# Mutating a minibinder against a LytTR family regulator

Target, a LytTR family transcriptional regulator from Emticicia (possibly just one domain of it): MNEEKIAIGARMSVDPENIVLLKANQNYTQLYLDNGRMLIVATTLKVLEQRFLTTNSFYRLDRAHMVNLSYMKNYEVNVGKVIMKNHQEISISRRRRNGFDSFLNEHYNPFNKN

Starting binder, 68 residues: DEENKEEREILEFILEILEERQQIIQEIYQSLRESGKASKAFIKFIKTLLISNAEIIFGIEEFIKALQ

A model of the two together, with the target as the first chain:
């Protein structure tokens, strides 16, 4: 099917498949792309999350981080550390780990299928 | 409403200019990072401009929401 680009602000649109992760600040959002580019837009992470709902690989880790699980390199469960393929590391609070673990088990764990 | 229409139109015009400026600074920032010709301090300064411009856009968008 057709490649789909989503508007992110600043007259820019991106293919969600090219996004590694997003980081929110108070008044702007950083998008890290798989080609090493980093984009800065005024659009909030909350708004971008809604725009990316049709792309099933995104997960909102906390108020400041949304990751593309297609670019997750490793997840160290015991310490709650997500390591992305661009080498960025995001710590997940203990409160949020259970939700993330459940999401991964339901969508990737072969043992949950049976 | 009619009283807020002119204010909204003025702010939307300013947003058009700032959105274009954001895109331009974004491309300059990326080009400098890729070329290796500029100092780290200069690249950081350009990043500060990029962040500041985005923060202005954010502030204007918040004001427009308040106008309804």
């Amino acid at each position: 099917m057709n490649e789909e680009k989503i508007a992110i602000g600043a007259r820019m649109s991106v293919d969600p498949e090219n996004i590694v992760l997003l980081k929110a600040n108070q008044n702007y959002t950083q998008l890290y792309l798989d080609n090493g580019r980093m984009l800065i837009v005024a659009t909030t992470l909350k708004v971008l999350e809604q725009r990316f709902l049709t792309t099933n690989s995104f997960y909102r880790l906390d108020r400041a981080h949304m990751v593309n699980l297609s670019y997750m390199k490793n997840y160290e469960v015991n310490v709650g550390k997500v390591i992305m393929k661009n080498h960025q590391e995001i710590s997940i609070s203990r409160r949020r780990r259970n939700g993330f673990d459940s999401f991964l088990n339901e969508h990737y764990n072969p043992f949950n299928k049976n | 409403d009619e009283e807020n229409k002119e204010e909204r139109e003025i702010l939307e015009f300013i947003l058009e200019i700032l959105e274009e400026r954001q895109q331009i600074i974004q491309e300059i920032y990326q080009s400098l990072r890729e070329s290796g010709k500029a100092s780290k301090a200069f690249i950081k300064f350009i990043k500060t401009l990029l962040i500041s411009n985005a923060e202005i856009i954010f502030g204007i968008e918040e004001f427009i929401k308040a106008l309804q």

The site is mostly beta strand, centred on target residues Gly36 to Val41, with Met12 and Tyr28 nearby and loops supplying Ala10, Arg11, Asn27 and Ala42. The binder meets it with two helices. Helix 1 runs past the target's Arg11, Met12 and Arg37, while helix 2 covers its Ile40, Tyr28 and Asn27. Both chains begin with a Gln26 and a Gln30, so watch which chain is meant.

Every structure and outcome here is a computed prediction, and none has been checked at the bench. Each mutant carries one binder mutation and is compared with the template, meaning the best design up to that point.

## 1. Glu27Asn

Mutant Glu27Asn, modelled against the target, shows essentially no change in predicted affinity. The binder's Glu27, on helix 1, has no consistent partner across the interface, and Asn only grazes target Arg37. With little to lose and little gained, the charge here seems dispensable in this template. Glu27 stays.

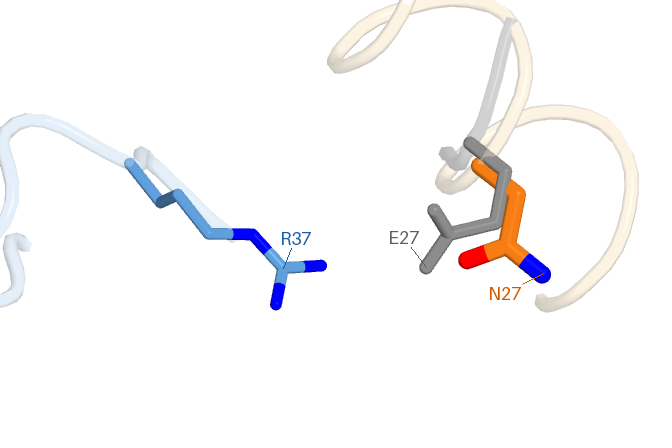
Glu27Asn beside target Arg37, with the old side chain in gray, the new one in orange and target residues in blue. In every panel, a dashed line is a polar contact in that particular model; the text goes by what most predictions agree on, which may be fewer bonds.

## 2. Ala54Lys

Let's talk about Ala54Lys. It badly hurts predicted binding, and the mutation is dropped. Ala54 sits on helix 2, lightly touching target Asn27, Tyr28, Ile40, Val41 and Ala42. With Lys there, the complex has no reliable modelled arrangement, so there are no new contacts to read. A methyl group with neighbours all around probably marks a tight space, where a long, charged side chain cannot fit.

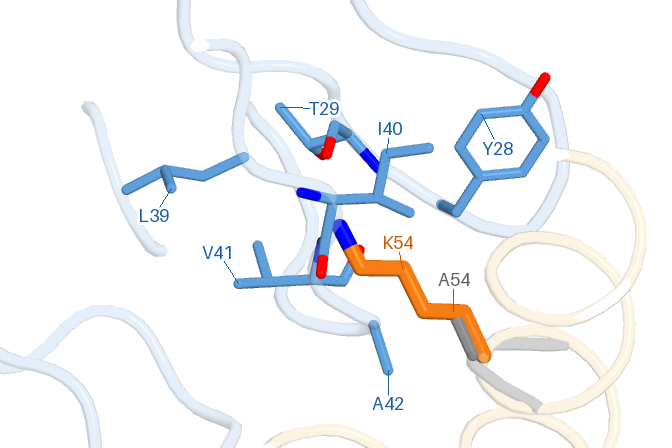
Ala54Lys laid onto the template's pose, among target Tyr28, Leu39, Ile40, Val41 and Ala42.

## 3. Leu50Val

Within the binder, the Leu50Val change decreases predicted affinity for the target. Both side chains rest against target Ile40 from helix 2, but Val is shorter and branches right next to the backbone, which may make it a poorer fit. Helix 1 also rearranges its contacts: binder Gln23 picks up target Ala10 and Met12, while binder Gln26 loses its hydrogen bond to the target Met38 backbone. The template keeps Leu50.

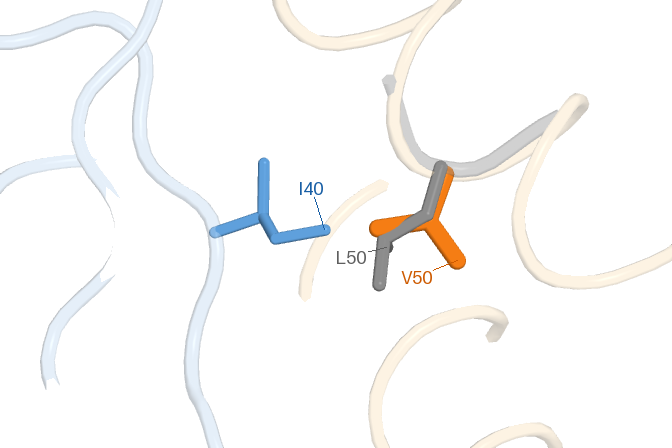
Leu50Val next to target Ile40.

## 4. Glu61Arg

For mutant Glu61Arg, the calculation gives about the same affinity as the template. Glu61, farther along helix 2, just brushes target Ala42, and Arg adds an equally faint touch on target Thr43. When reversing a charge does so little, the position is probably peripheral and mostly exposed to water. The template is unchanged.

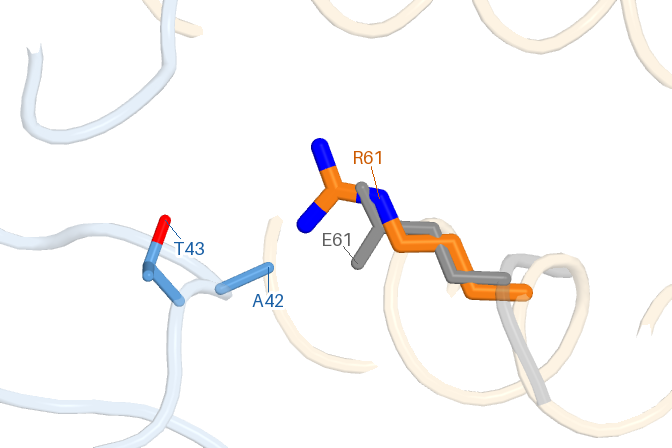
Glu61Arg near target Ala42 and Thr43.

## 5. Ala54Ile

Next is Ala54Ile, which is predicted to hurt binding severely. As with Lys, the light contacts of Ala54 around target Tyr28 and Ile40 give way to a complex that cannot be placed with confidence. Ile is uncharged and hydrophobic, so charge cannot be the common explanation. Both replacements are bulkier than Ala, which suggests that helix 2 needs a small residue here to lie close to the target. Ala54 stays.

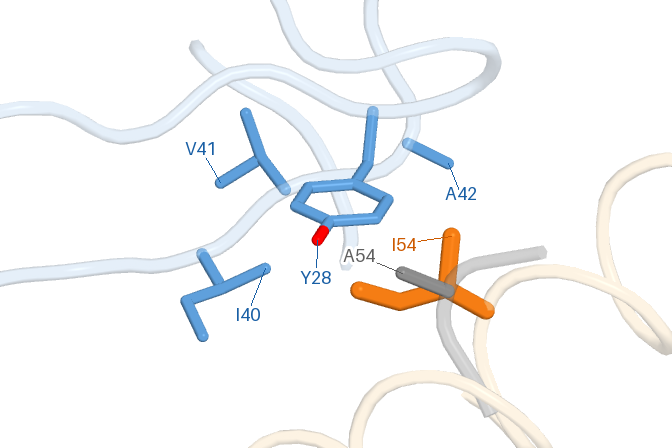
Ala54Ile with target Tyr28, Ile40, Val41 and Ala42.

## 6. Phe58Asn

The Phe58Asn change lowers the binder's computed affinity. Phe58 on helix 2 lies against target Asn27, whereas the smaller Asn only skims that residue, Ala42 and Thr44. Binder Ala54 makes firmer contact with target Ala42, but that does not make up the difference. A polar loop can still offer useful surface to an aromatic ring, and losing that broad contact is the likely cost. Phe58 is retained.

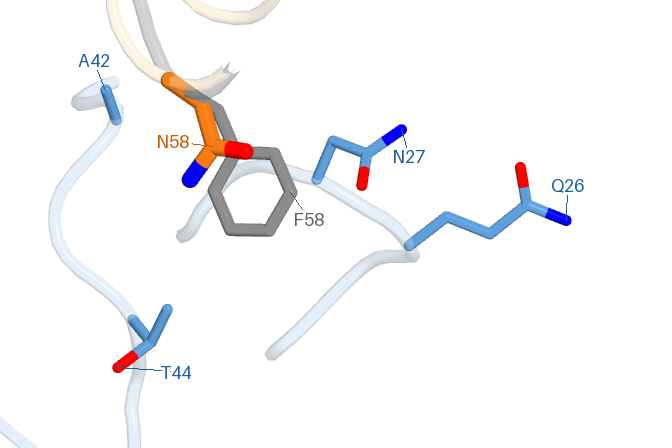
Phe58Asn by target Gln26, Asn27, Ala42 and Thr44.

## 7. Tyr29Leu

Mutant Tyr29Leu comes out with a loss in predicted affinity. Tyr29 on helix 1 leans on target Met38, and Leu hardly reaches it. Methionine's flexible, sulfur-containing side chain often sits well against aromatic rings, so simply being hydrophobic may not be enough here. The template keeps Tyr29.

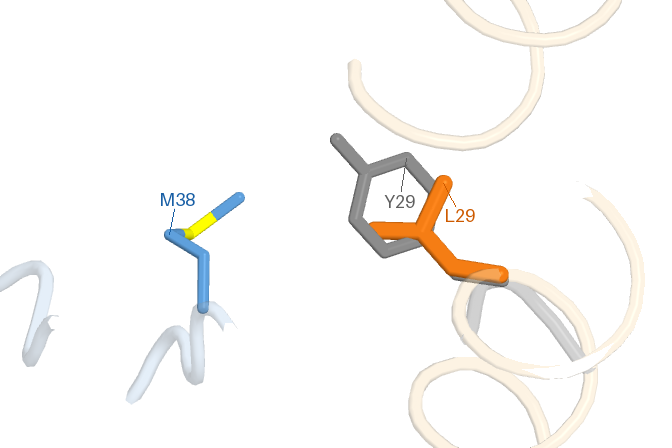
Tyr29Leu beside target Met38.

## 8. Gln26Glu

Now consider Gln26Glu. It greatly weakens predicted binding and is discarded. The binder's Gln26, on helix 1, contacts target Met12 and Leu39 and hydrogen-bonds to the backbone of target Met38 and Ile40. The Glu mutant yields no trustworthy pose.

The two side chains have nearly the same shape, but an amide can both donate and accept hydrogen bonds, while a carboxylate only accepts. Putting a charge beside hydrophobic residues also means stripping away water that it holds tightly. Either could contribute.

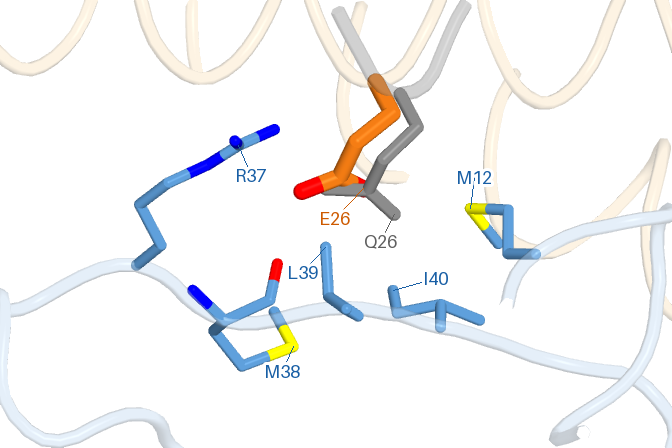
Binder Gln26Glu with target Met12, Arg37, Met38, Leu39 and Ile40.

## 9. Arg33Gln

Within the binder, Arg33Gln leaves predicted affinity about where it was. Arg33, late in helix 1, has only glancing contact with target Gly36, Arg37 and Met38, and Gln makes no lasting contact at all. Those light touches apparently contribute little, and Arg33 remains.

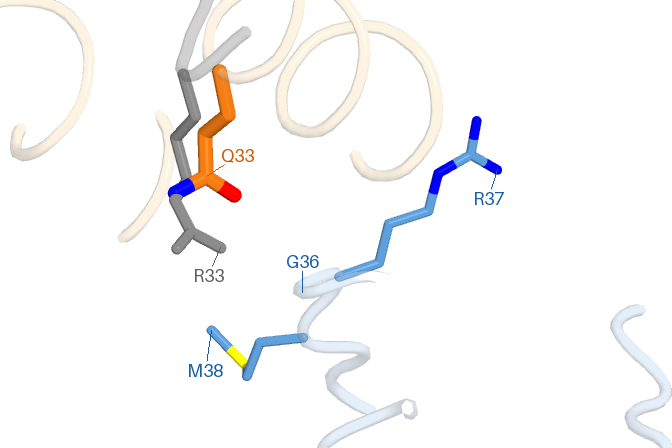
Arg33Gln near target Gly36, Arg37 and Met38.

## 10. Gln30Asn

Mutant Gln30Asn, modelled against the target, shows a gain in predicted affinity. The binder's Gln30, on helix 1, rests against target Arg37. Asn preserves that contact and adds a hydrogen bond to the backbone of target Met38. The exposed edge of a strand offers backbone groups in fixed positions, and an amide one methylene shorter seems to meet them better, with less flexibility to give up.

Other contacts move too. Binder Gln23 gains a hydrogen bond to the target Ala10 backbone and contact with target Met12, while binder Glu16 loses a hydrogen bond to target Arg11 and binder Lys47 comes away from target Met38. This mutant becomes the template.

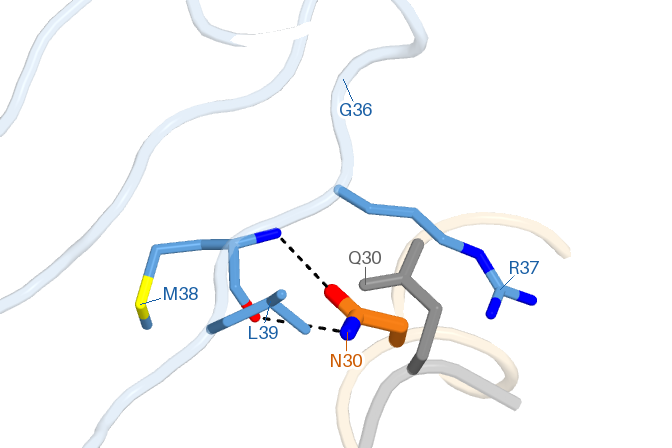
Binder Gln30Asn along target Gly36, Arg37, Met38 and Leu39.

## 11. Leu50Ile

Let's look at Leu50Ile. It is predicted to hurt binding. Ile still touches target Ile40, as Leu does, but the binder shifts on the target. Binder Glu12 gains a salt bridge with target Arg11, while binder Gln22 and Gln23 lose their hydrogen bonds to the backbone of target Ile40 and Ala10, respectively.

Ile is the same size as Leu, so size alone cannot explain both mutations at this position. Ile and Val share branching at the beta carbon, which may suit the helix or the fit against Ile40 less well. Leu50 stays.

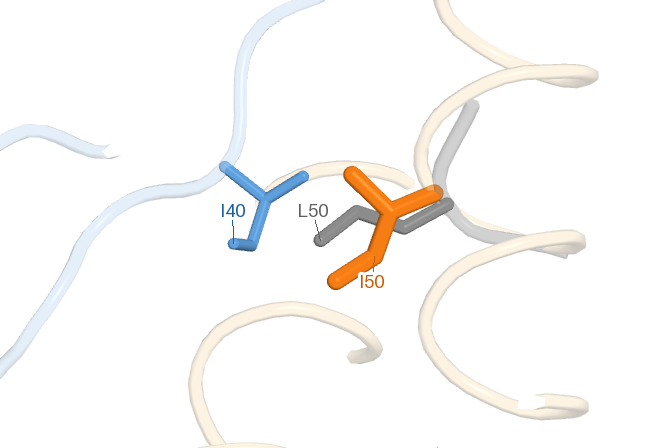
Leu50Ile at target Ile40, with the old binder laid onto the new pose.

## 12. Glu19Asp

The Glu19Asp change does not appreciably alter computed affinity. In this template, Glu19 on helix 1 sits against target Ala10. Asp keeps that contact and also reaches target Arg11, forming a salt bridge. That looks attractive, but exposed salt bridges compete with water and often add little overall, which may be the case here. The template keeps Glu19.

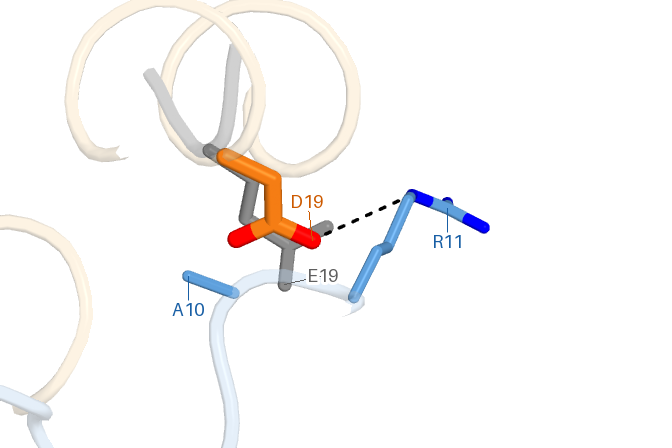
Glu19Asp next to target Ala10 and Arg11.

## 13. Ile51Tyr

For mutant Ile51Tyr, the prediction is a large loss in affinity. Ile51 on helix 2 nestles against target Tyr28 and Ile40. Tyr touches both and even adds a hydrogen bond to the target's Gln30, so the contacts alone do not explain the result. One possibility is that the long, rigid ring crowds a spot that suits a compact aliphatic group. Ile51 is retained.

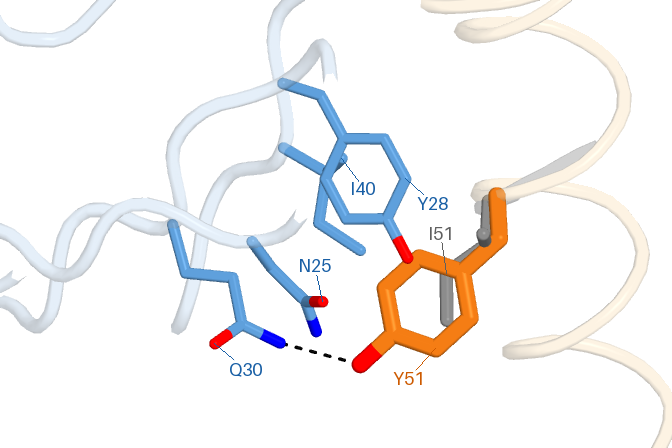
Ile51Tyr among target Asn25, Tyr28, Gln30 and Ile40.

## 14. Gln26Glu

Let's return to Gln26Glu, this time with Asn30 in the binder. It hurts predicted binding, though less drastically than before. In this template, binder Gln26 contacts target Leu39 and hydrogen-bonds to the target Ile40 backbone. Glu does both and also touches target Met12.

Those contacts give no obvious reason for a loss, so the likely culprit is again a charged group in a sheltered spot. The mutation is not carried forward.

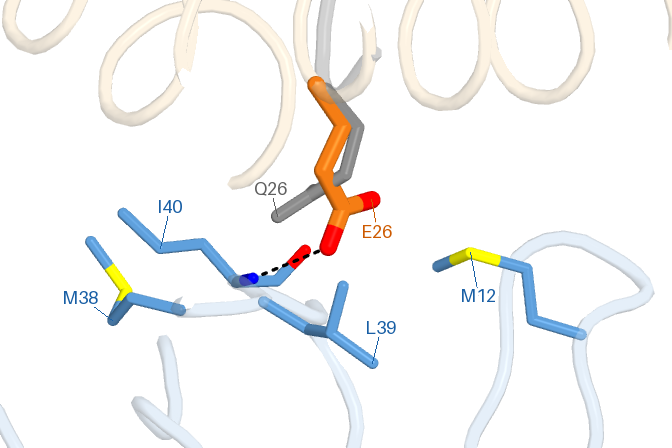
Binder Gln26Glu with target Met12, Met38, Leu39 and Ile40.

## 15. Arg33Lys

Within the binder, Arg33Lys makes little difference to predicted affinity. Arg33 now hydrogen-bonds to the backbone of target Gly36, whereas Lys merely brushes that residue. Together with the Gln result, this suggests a tolerant position at the rim, where even a hydrogen bond is worth little. The template stays as it is.

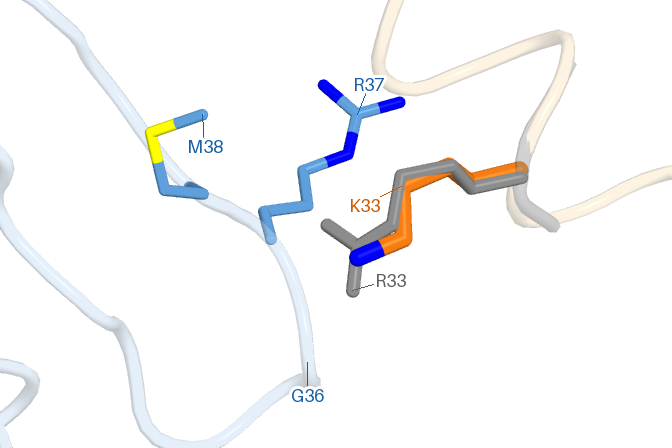
Arg33Lys beside target Gly36, Arg37 and Met38.

## 16. Tyr29Asn

Mutant Tyr29Asn shows a loss in modelled affinity. The ring's firm contact with target Met38 dwindles to a light touch. Binder Gln26 gains contact with target Met12 and Ile40, and binder Lys47 hydrogen-bonds to target Gln30, without offsetting the loss. Hydrophobic Leu and polar Asn both fall short, which points to the reach and flat face of the ring. Tyr29 stays.

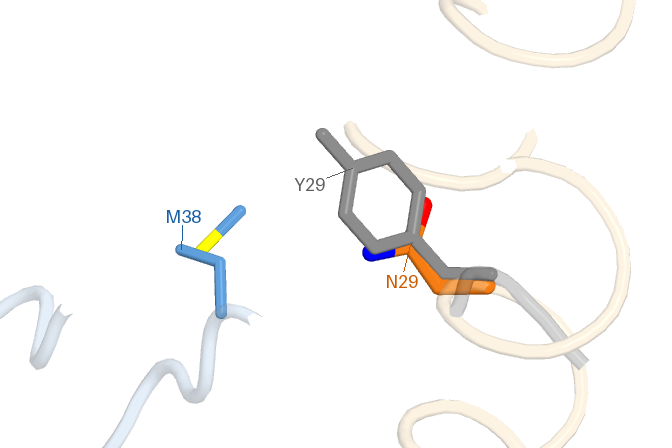
Tyr29Asn next to target Met38.

## 17. Gln26Leu

Consider Gln26Leu. It is expected to weaken binding. Leu at binder position 26 keeps the contact with target Leu39 and adds target Met12, but its side chain cannot form the hydrogen bond that Gln makes to the target Ile40 backbone. Nearby, binder Ile51 loses contact with target Ile40 as binder Lys47 gains it. Hydrophobic neighbours notwithstanding, the target backbone probably needs a polar partner here. The mutation is dropped.

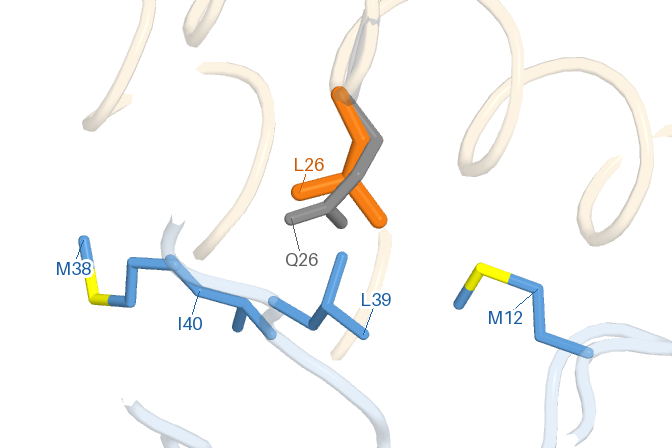
Binder Gln26Leu with target Met12, Met38, Leu39 and Ile40.

## 18. Gln26Asn

Within the binder, the Gln26Asn change increases predicted affinity for the target. Asn keeps the contact with target Leu39 and the hydrogen bond to the target Ile40 backbone, and adds contact with target Met12. Binder Glu19 takes over from Gln23 in hydrogen-bonding to the target Ala10 backbone, and binder Glu20 and Gln23 settle against target Arg11.

Glu makes the same direct contacts and Leu also reaches Met12, yet both do worse. What Asn seems to combine is hydrogen bonding, no charge and a shorter length that may seat helix 1 better. It is carried forward.

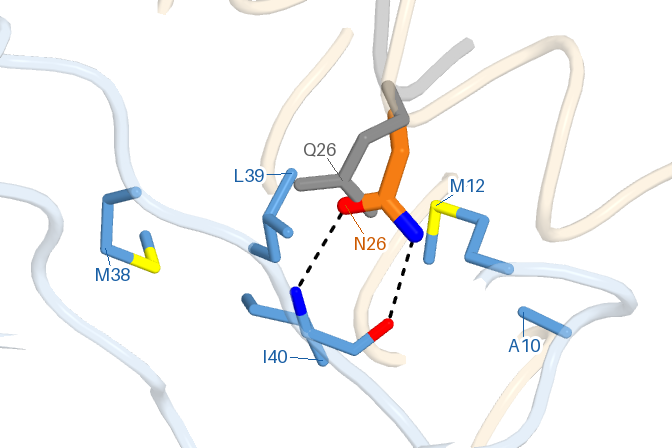
Binder Gln26Asn among target Ala10, Met12, Met38, Leu39 and Ile40.

## The final design

The best design carries Gln26Asn and Gln30Asn. It is predicted to bind far better than the starting binder, and its interface is modelled with confidence. In that model, binder Glu27 and Glu34 also form salt bridges with target Arg37, though their contribution is not tested in this setting.

Final sequence: DEENKEEREILEFILEILEERQQIINEIYNSLRESGKASKAFIKFIKTLLISNAEIIFGIEEFIKALQ

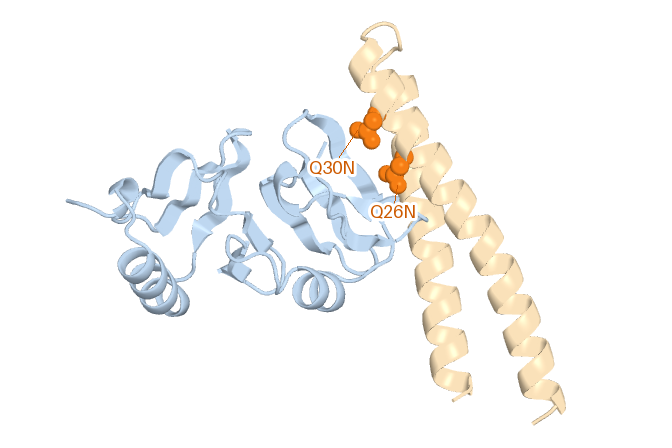
The whole final complex, with the target in pale blue, the binder in pale orange and the side chains that differ from the start as orange spheres.

## What this target wants from a binder

On helix 1, the predictions favor short, neutral amides facing the target's strand: Asn26 for the Ile40 backbone and Asn30 for the Met38 backbone. Binder Gln22 also bonds to the Ile40 backbone, although it is never varied. Position 29 does best with an aromatic ring against target Met38.

On helix 2, they favor a close hydrophobic fit, with Leu50 on target Ile40, Ile51 against target Tyr28 and Ile40, a small Ala54, and Phe58 over target Asn27. Binder positions 19, 27, 33 and 61 tolerate the mutations tried and gain nothing clear from them.

The models argue against bulk at binder position 54, Tyr at 51, beta branching at 50, smaller replacements for the rings at 29 and 58, and an acidic or purely hydrophobic side chain at 26. Predicted affinity here seems to depend on how well a side chain's length, shape and polarity match its spot, and an extra contact helps only when that match holds.